Student: The target is 3-isopropylmalate dehydratase: MKRYIVDNEGNLLEVTDLKAAIFQVAMYLTYEIKNPTKEEEAFHKKRLSYWKDIYSKLVILKQDADKATAIN

The starting minibinder is: MSKKLTREEIEKELEKIKKKIEKEKDPEKKAALERGYKVLLEALEMGLDYESAADIGGYVASIPESELPKEENNQKEFRKFIKIQ

Predicted complex (target, then binder):
């Protein structure tokens, strides 16, 4: 069964390893830059927003996958 | 065969984790536990069951700061688990 999300840039992403993707993105949410320049801070905020969006969509996929397994 | 904890049971588990963090004396291990707790809470807020959220939190808590991914590598590493269509 193939699983997909659409990111906030409009890309259709096939999720080939849902658990691993969730784990990796969860780590990205914890990354912090020490003493960032103004440019680094702006870039970091943009990337964090992207990864938070991905994380929420992967969690929804996880919930849907768990419901399908539990029903069977 | 769902192991769904009640809200009260989840609150008890969260308190245990908070106390573990408070008692941790190694600042690097304490910071790792805090990172795991943060992502656990975020997963719960999104509606994931506690067992799954705790699994994510435990994974993140096992990663020392020196092994955290840097932003310049995040997209490349993420592509190991996804394909752009």
């Amino acid at each position: 069964m193939k699983r997909y999300i659409v990111d906030n840039e409009g890309n259709l992403l096939e999720v080939t390893d849902l658990k691993a993707a969730i784990f990796q993105v969860a780590m990205y949410l914890t990354y912090e830059i020490k003493n960032p320049t103004k440019e680094e801070e702006a870039f970091h905020k943009k990337r964090l927003s992207y990864w938070k969006d991905i994380y929420s969509k992967l969690v929804i996929l996880k919930q849907d996958a768990d419901k399908a397994t539990a029903i069977n | 065969m769902s192991k769904k904890l009640t809200r009260e049971e989840i609150e008890k588990e969260l308190e245990k984790i908070k106390k573990k963090i408070e008692k941790e004396k190694d600042p690097e291990k304490k910071a790792a536990l805090e990172r795991g707790y943060k992502v656990l809470l975020e997963a719960l807020e999104m509606g994931l069951d506690y067992e799954s959220a705790a699994d994510i939190g435990g994974y993140v808590a096992s990663i020392p700061e020196s092994e955290l991914p840097k932003e310049e590598n995040n997209q490349k590493e993420f592509r190991k688990f996804i394909k752009i269509q």

All structures and binding outcomes here are computed predictions, with nothing measured experimentally.

Imagine editing the binder from E to Y at position 42 and I to L at position 84. How would its affinity compare?

Tutor: Predicted affinity is much higher. In helix 2, Y42 rests against target L29 and Y55, which glutamate only grazes. On the binder's strand, L84 keeps target L13 and adds N11. Contacts with target Y31 also appear elsewhere. Neither edit can take sole credit, and this mutant becomes the template for further edits.

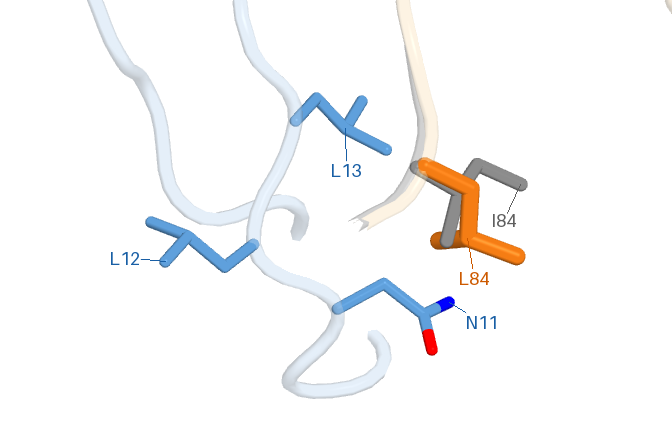
I to L at position 84, with the old side chain gray, the new one orange, and target N11, L12 and L13 blue. Only one of the repeated predictions is pictured each time, with dashes for its possible hydrogen bonds; the text follows the consensus of the predictions, so the two can differ.

Student: Do Y to N at position 42 and Q to D at position 75 weaken binding?

Tutor: No, predicted binding is stronger, and both join the template. In helix 4, D75 forms a salt bridge with target R47, where glutamine only brushes Y50 and W51. That may outweigh losing the tyrosine's packing, though the edits are not separated.

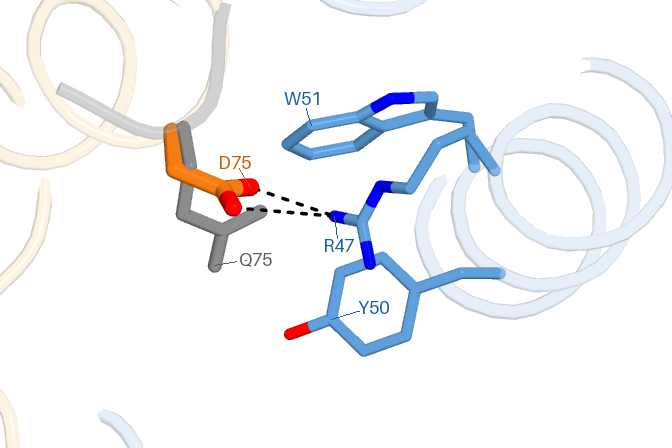
Q to D at position 75, with target R47, Y50 and W51.

Student: With E to F at position 71, is the complex more or less stable?

Tutor: Less stable, as modelled. The ring still meets target Y31 and F43 but cannot make glutamate's hydrogen bond to H44. Binder N74 also loses target Y31.

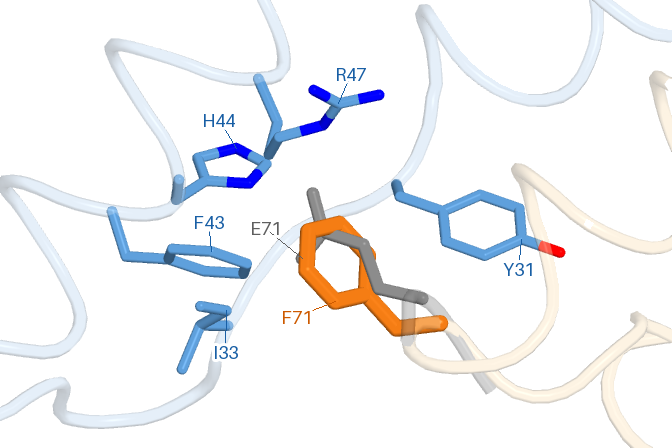
E to F at position 71, with target Y31, F43, H44 and R47.

Student: E to A at position 65 and D to P at position 75: gain, loss or wash?

Tutor: A large predicted loss, with no reliable placement of the binder. Loop residue E65 has no steady partner, whereas proline removes the charge that pairs with target R47 and may distort helix 4, making it the likelier cause.

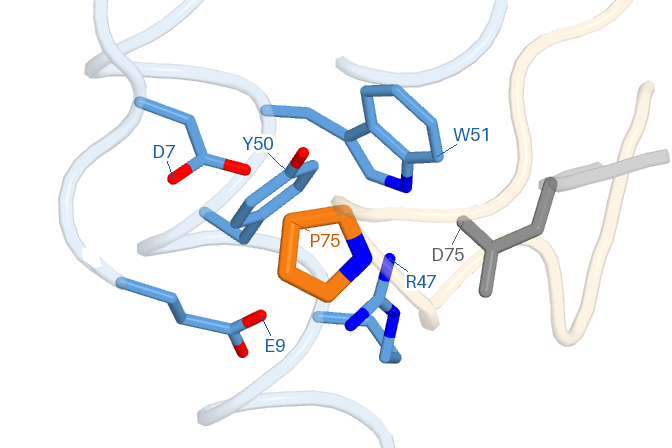
D to P at position 75, overlaid on the template's pose, with target R47, Y50 and W51.

Student: Are K to R at position 83 and Q to G at position 85 likely to strengthen binding?

Tutor: No, they are predicted to weaken it. Backbone hydrogen bonds to target E14 and L12 survive, and R83 adds a salt bridge to E14. But glycine gives up glutamine's packing against target Y4 and L12, which may cost more.

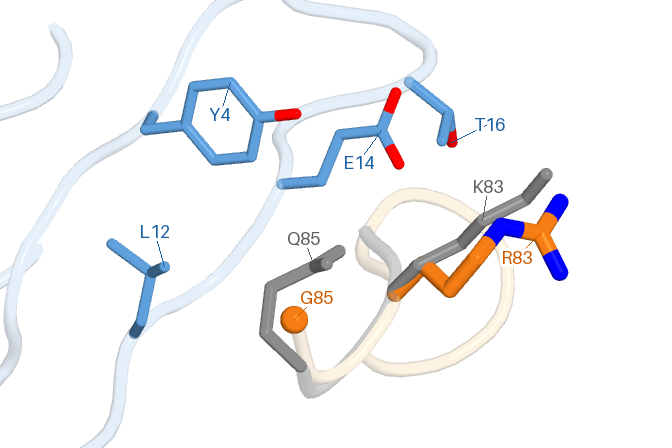
K to R at position 83 and Q to G at position 85, with target Y4, L12 and E14.

Student: With L to Y at position 48, does the binder hold on any differently?

Tutor: Yes, its predicted hold loosens. This loop leucine touches target V59 and Q63, while tyrosine keeps only V59. Binder S52 also loses its hydrogen bond to target K62, suggesting the ring displaces its neighbours.

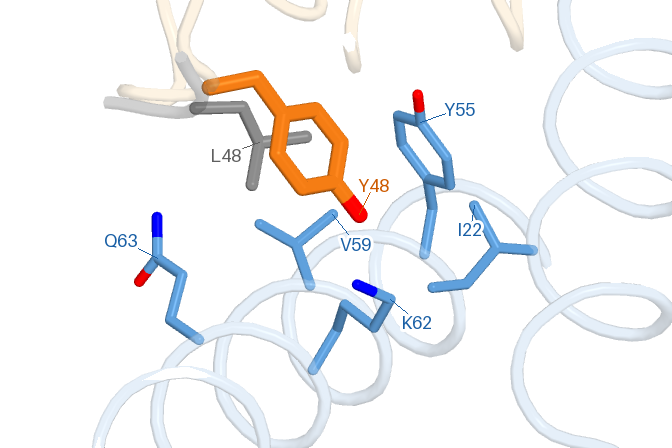
L to Y at position 48, with target V59, K62 and Q63.

Student: Imagine the template with I to W at position 56 and N to F at position 74. How does affinity compare?

Tutor: It is predicted to be much lower. In helix 3, W56 trades target I22 for A26 and M27. F74 reaches target W51 but loses the hydrogen bonds to Y28 and Y31. Extra bulk apparently cannot replace the original fit.

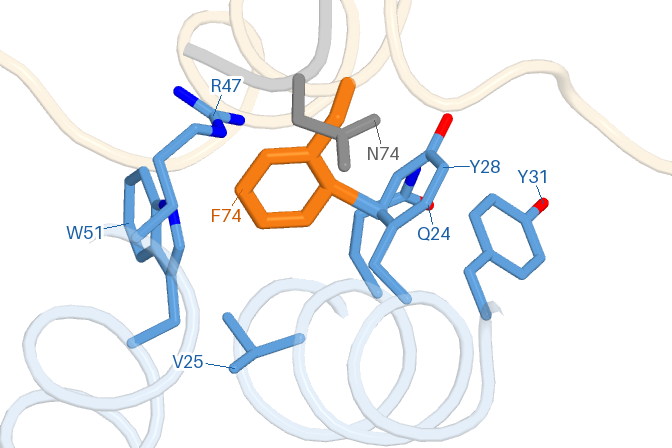
N to F at position 74, with target Y28, Y31 and W51.

Student: Do I to T at position 82 and L to W at position 84 make a weaker binder?

Tutor: Yes, weaker in the prediction. Isoleucine lies against target L13 and V15, while the smaller, polar threonine hardly reaches that strand. W84 keeps leucine's partners, so lost hydrophobic packing at 82 is a plausible cause.

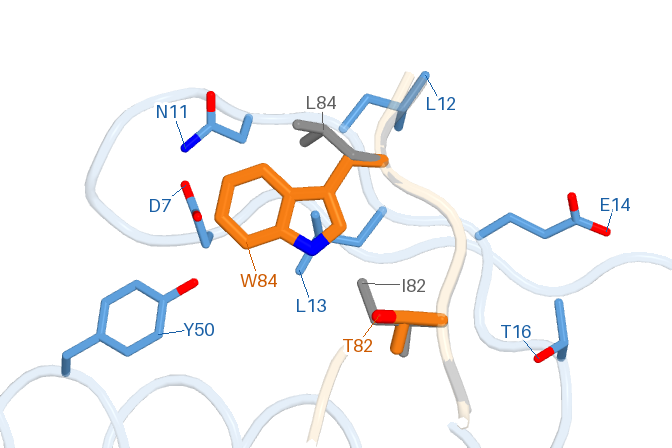
I to T at position 82 and L to W at position 84, with target N11, L13 and E14.

Student: Would L to Y at position 48 with Y to R at position 59 make the complex more or less stable?

Tutor: Far less stable, as computed. Y48 again loses target Q63. In helix 3, R59 keeps target F23 but loses M27 and a hydrogen bond to Q24. The drop exceeds that for Y48 alone, suggesting the aromatic ring suits this hydrophobic patch better.

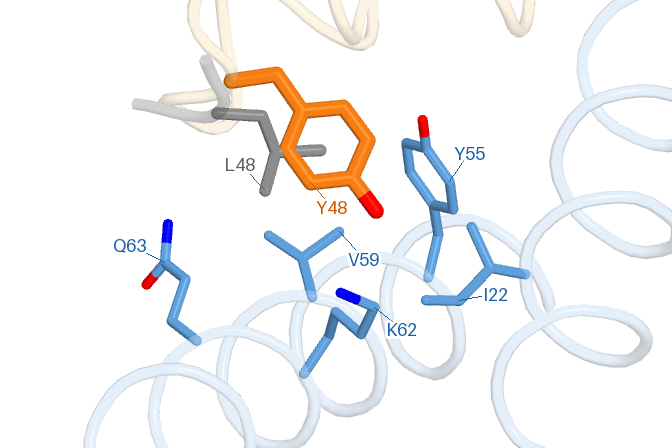
L to Y at position 48, with target Y55, V59 and Q63.

Student: A quick check on E to D at position 71 and N to Y at position 74: gain, loss or wash?

Tutor: A large modelled loss. The shorter D71 keeps its hydrogen bond to target H44 but not the packing there. Y74 gains target W51 while losing the hydrogen bond to Y31. Either edit could be responsible.

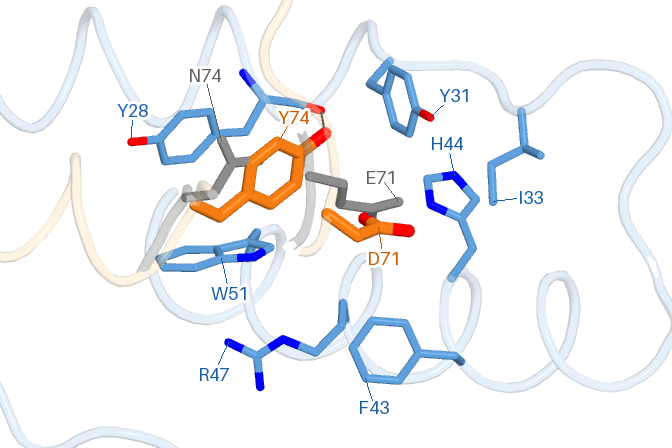
E to D at position 71 and N to Y at position 74, with target Y31, H44 and W51.

Student: Should L to F at position 48 and I to W at position 56 strengthen binding?

Tutor: No, weaker binding is expected. F48 leaves target V59 and Q63 for K19, I22, F23 and K62, while W56 moves from target I22 toward M27. The binder seems to shift to accommodate the rings.

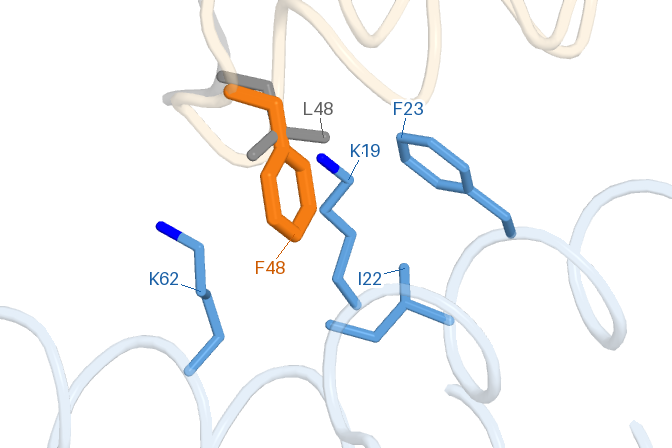
L to F at position 48, with the template overlaid on the new pose beside target K19, I22, F23 and K62.

Student: Does D to A at position 55 change the binder's hold?

Tutor: Not really; the predicted hold is similar, and the template stays. Alanine loses the salt bridge to target K19 and most contact with F23, so these helix 3 interactions appear dispensable.

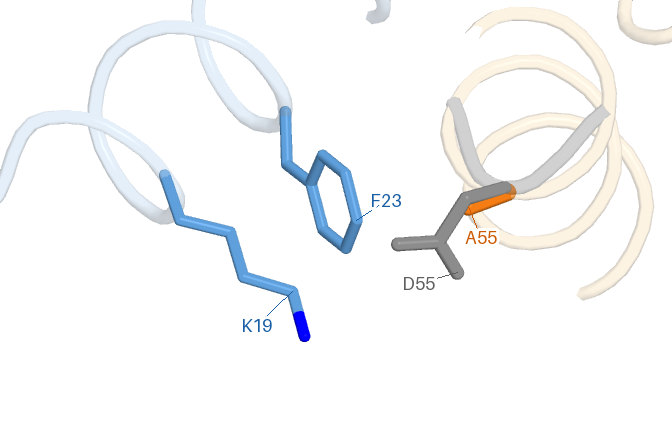
D to A at position 55, with target K19 and F23.

Student: Suppose the only edit is N to Q at position 74. How does affinity compare?

Tutor: Predicted affinity is higher, and this mutant becomes the template. Glutamine keeps contact with target Y28 and Y31, while its side-chain hydrogen bond moves from Y31 to W51, which it also lies against. The extra methylene plausibly gives the amide a better reach.

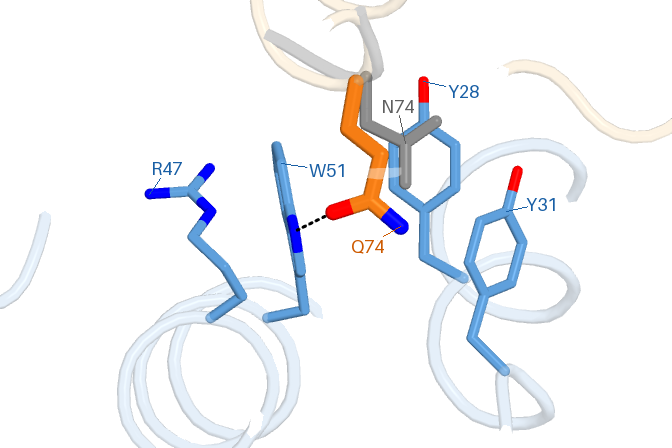
N to Q at position 74, with target Y28, Y31 and W51.

Student: Do E to L at position 71 and L to I at position 84 weaken binding?

Tutor: No, predicted binding is about unchanged, and neither is kept. L71 retains only target F43, losing Y31, H44 and R47, and I84 loses target N11. The contacts don't explain this tolerance.

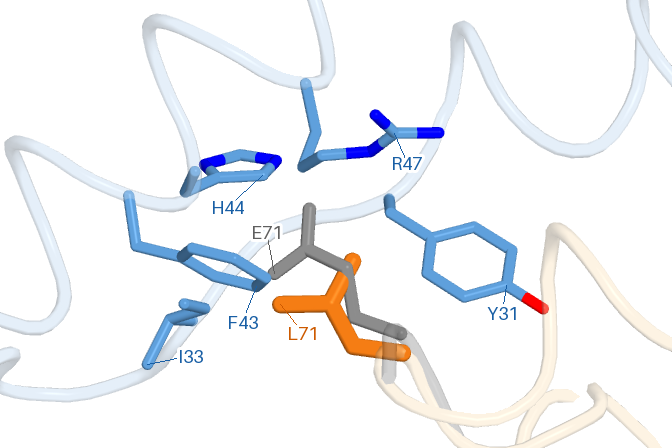
E to L at position 71, with target Y31, F43 and H44.

Student: With E to I at position 71 and Q to K at position 74, is the complex more or less stable?

Tutor: Much less stable in the prediction. I71 retains only target Y31, and K74 loses the hydrogen bond to target W51. Placing a positive charge near target R47 may also hurt.

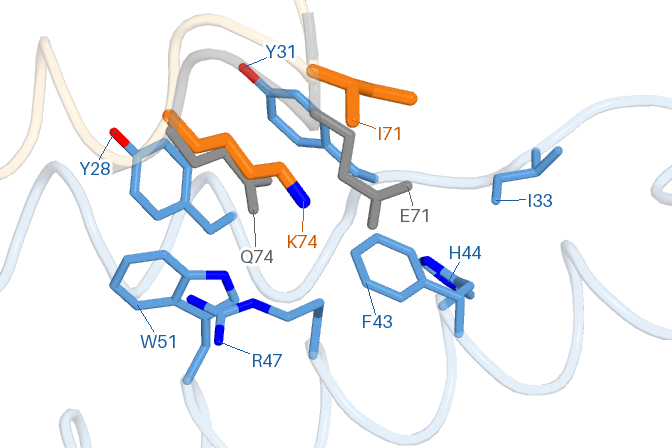
E to I at position 71 and Q to K at position 74, with target Y31, R47 and W51.

Student: M to K at position 46 and I to L at position 82: gain, loss or wash?

Tutor: A predicted loss. K46 gains a hydrogen bond to target S56 but brings charge beside Y55 and V59, which probably prefer methionine. L82 adds target I5 and L13, yet binder L68, P69 and Q74 all lose target Y31. The cause is not isolated.

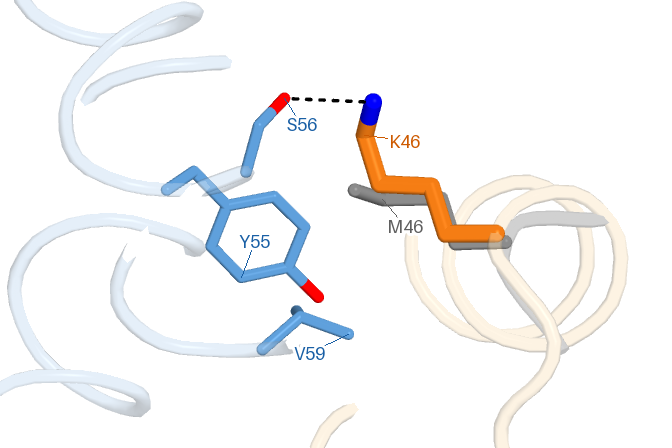
M to K at position 46, with target Y55, S56 and V59.

Student: Are P to R at position 69 and E to R at position 71 likely to strengthen binding?

Tutor: No, they are expected to weaken it greatly. The loop proline's contact with target M27 and backbone hydrogen bond to Y31 disappear, and R71 keeps only target F43. A looser loop and repulsion from target R47 may both contribute.

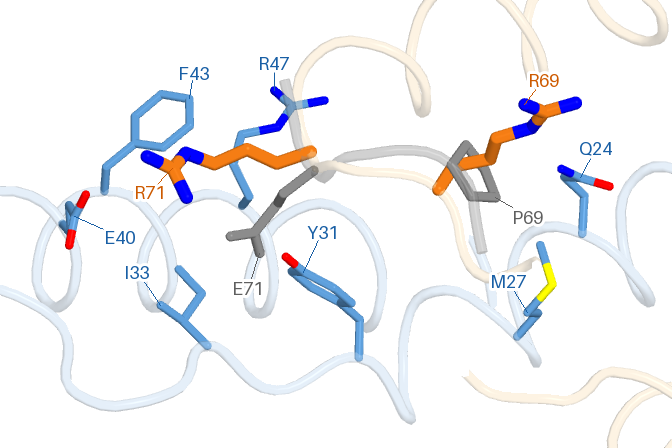
P to R at position 69 and E to R at position 71, with target M27, Y31, F43 and R47.

Student: With M to F at position 46, does the binder hold on differently?

Tutor: Not really, as modelled, so methionine stays. Phenylalanine loses target V59 but still covers Y55 and S56, suggesting that another hydrophobic side chain can serve here in helix 2.

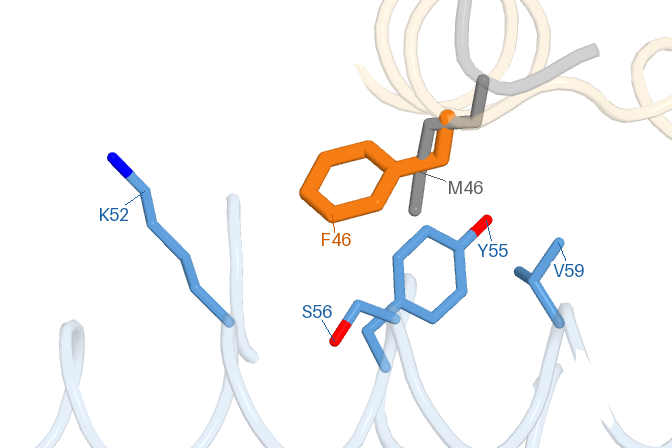
M to F at position 46, with target Y55, S56 and V59.

Student: Which design comes out best overall?

Tutor: The template carrying N42, Q74, D75 and L84, with a confidently modelled interface and far better predicted binding than the start: MSKKLTREEIEKELEKIKKKIEKEKDPEKKAALERGYKVLLNALEMGLDYESAADIGGYVASIPESELPKEENQDKEFRKFIKLQ

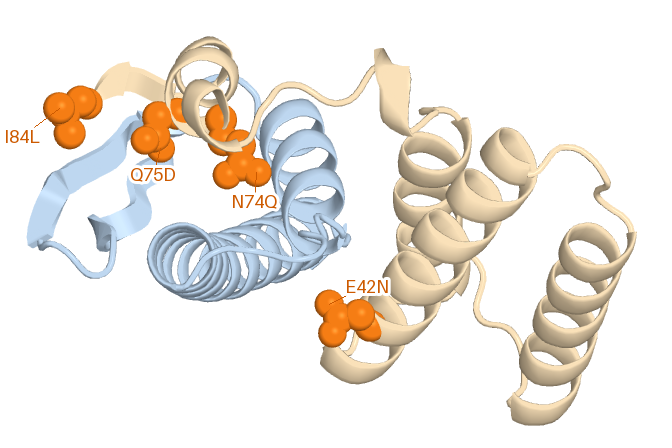
The final complex, with the target pale blue, the binder pale orange and side chains that differ from the start as orange spheres.

Student: What does this target want from a binder?

Tutor: The predictions favor glutamine at 74, hydrogen bonding among target Y28, Y31 and W51; this is the only gain traced to a single edit. They also favor aspartate at 75 facing target R47 and proline at 69, though that evidence comes from paired edits. Glutamate suits 71, but leucine appears tolerable.

Along the target's helices, they favor a hydrophobic residue at 46, moderately sized aliphatic ones at 48 and 56, and tyrosine at 59. Binder F78 and F81 provide broad aromatic contact, though neither is varied. Beside the target's strand, they favor backbone pairing, aliphatic residues at 82 and 84, and glutamine at 85.

Mutants predicted to bind less well carry aromatic rings at 48, 56, 71 or 74, positive charges at 46, 59, 69, 71 or 74, proline at 75, or smaller residues at 82 or 85. Many of these edits come in pairs, so the firmest warnings are against tyrosine at 48 and phenylalanine at 71.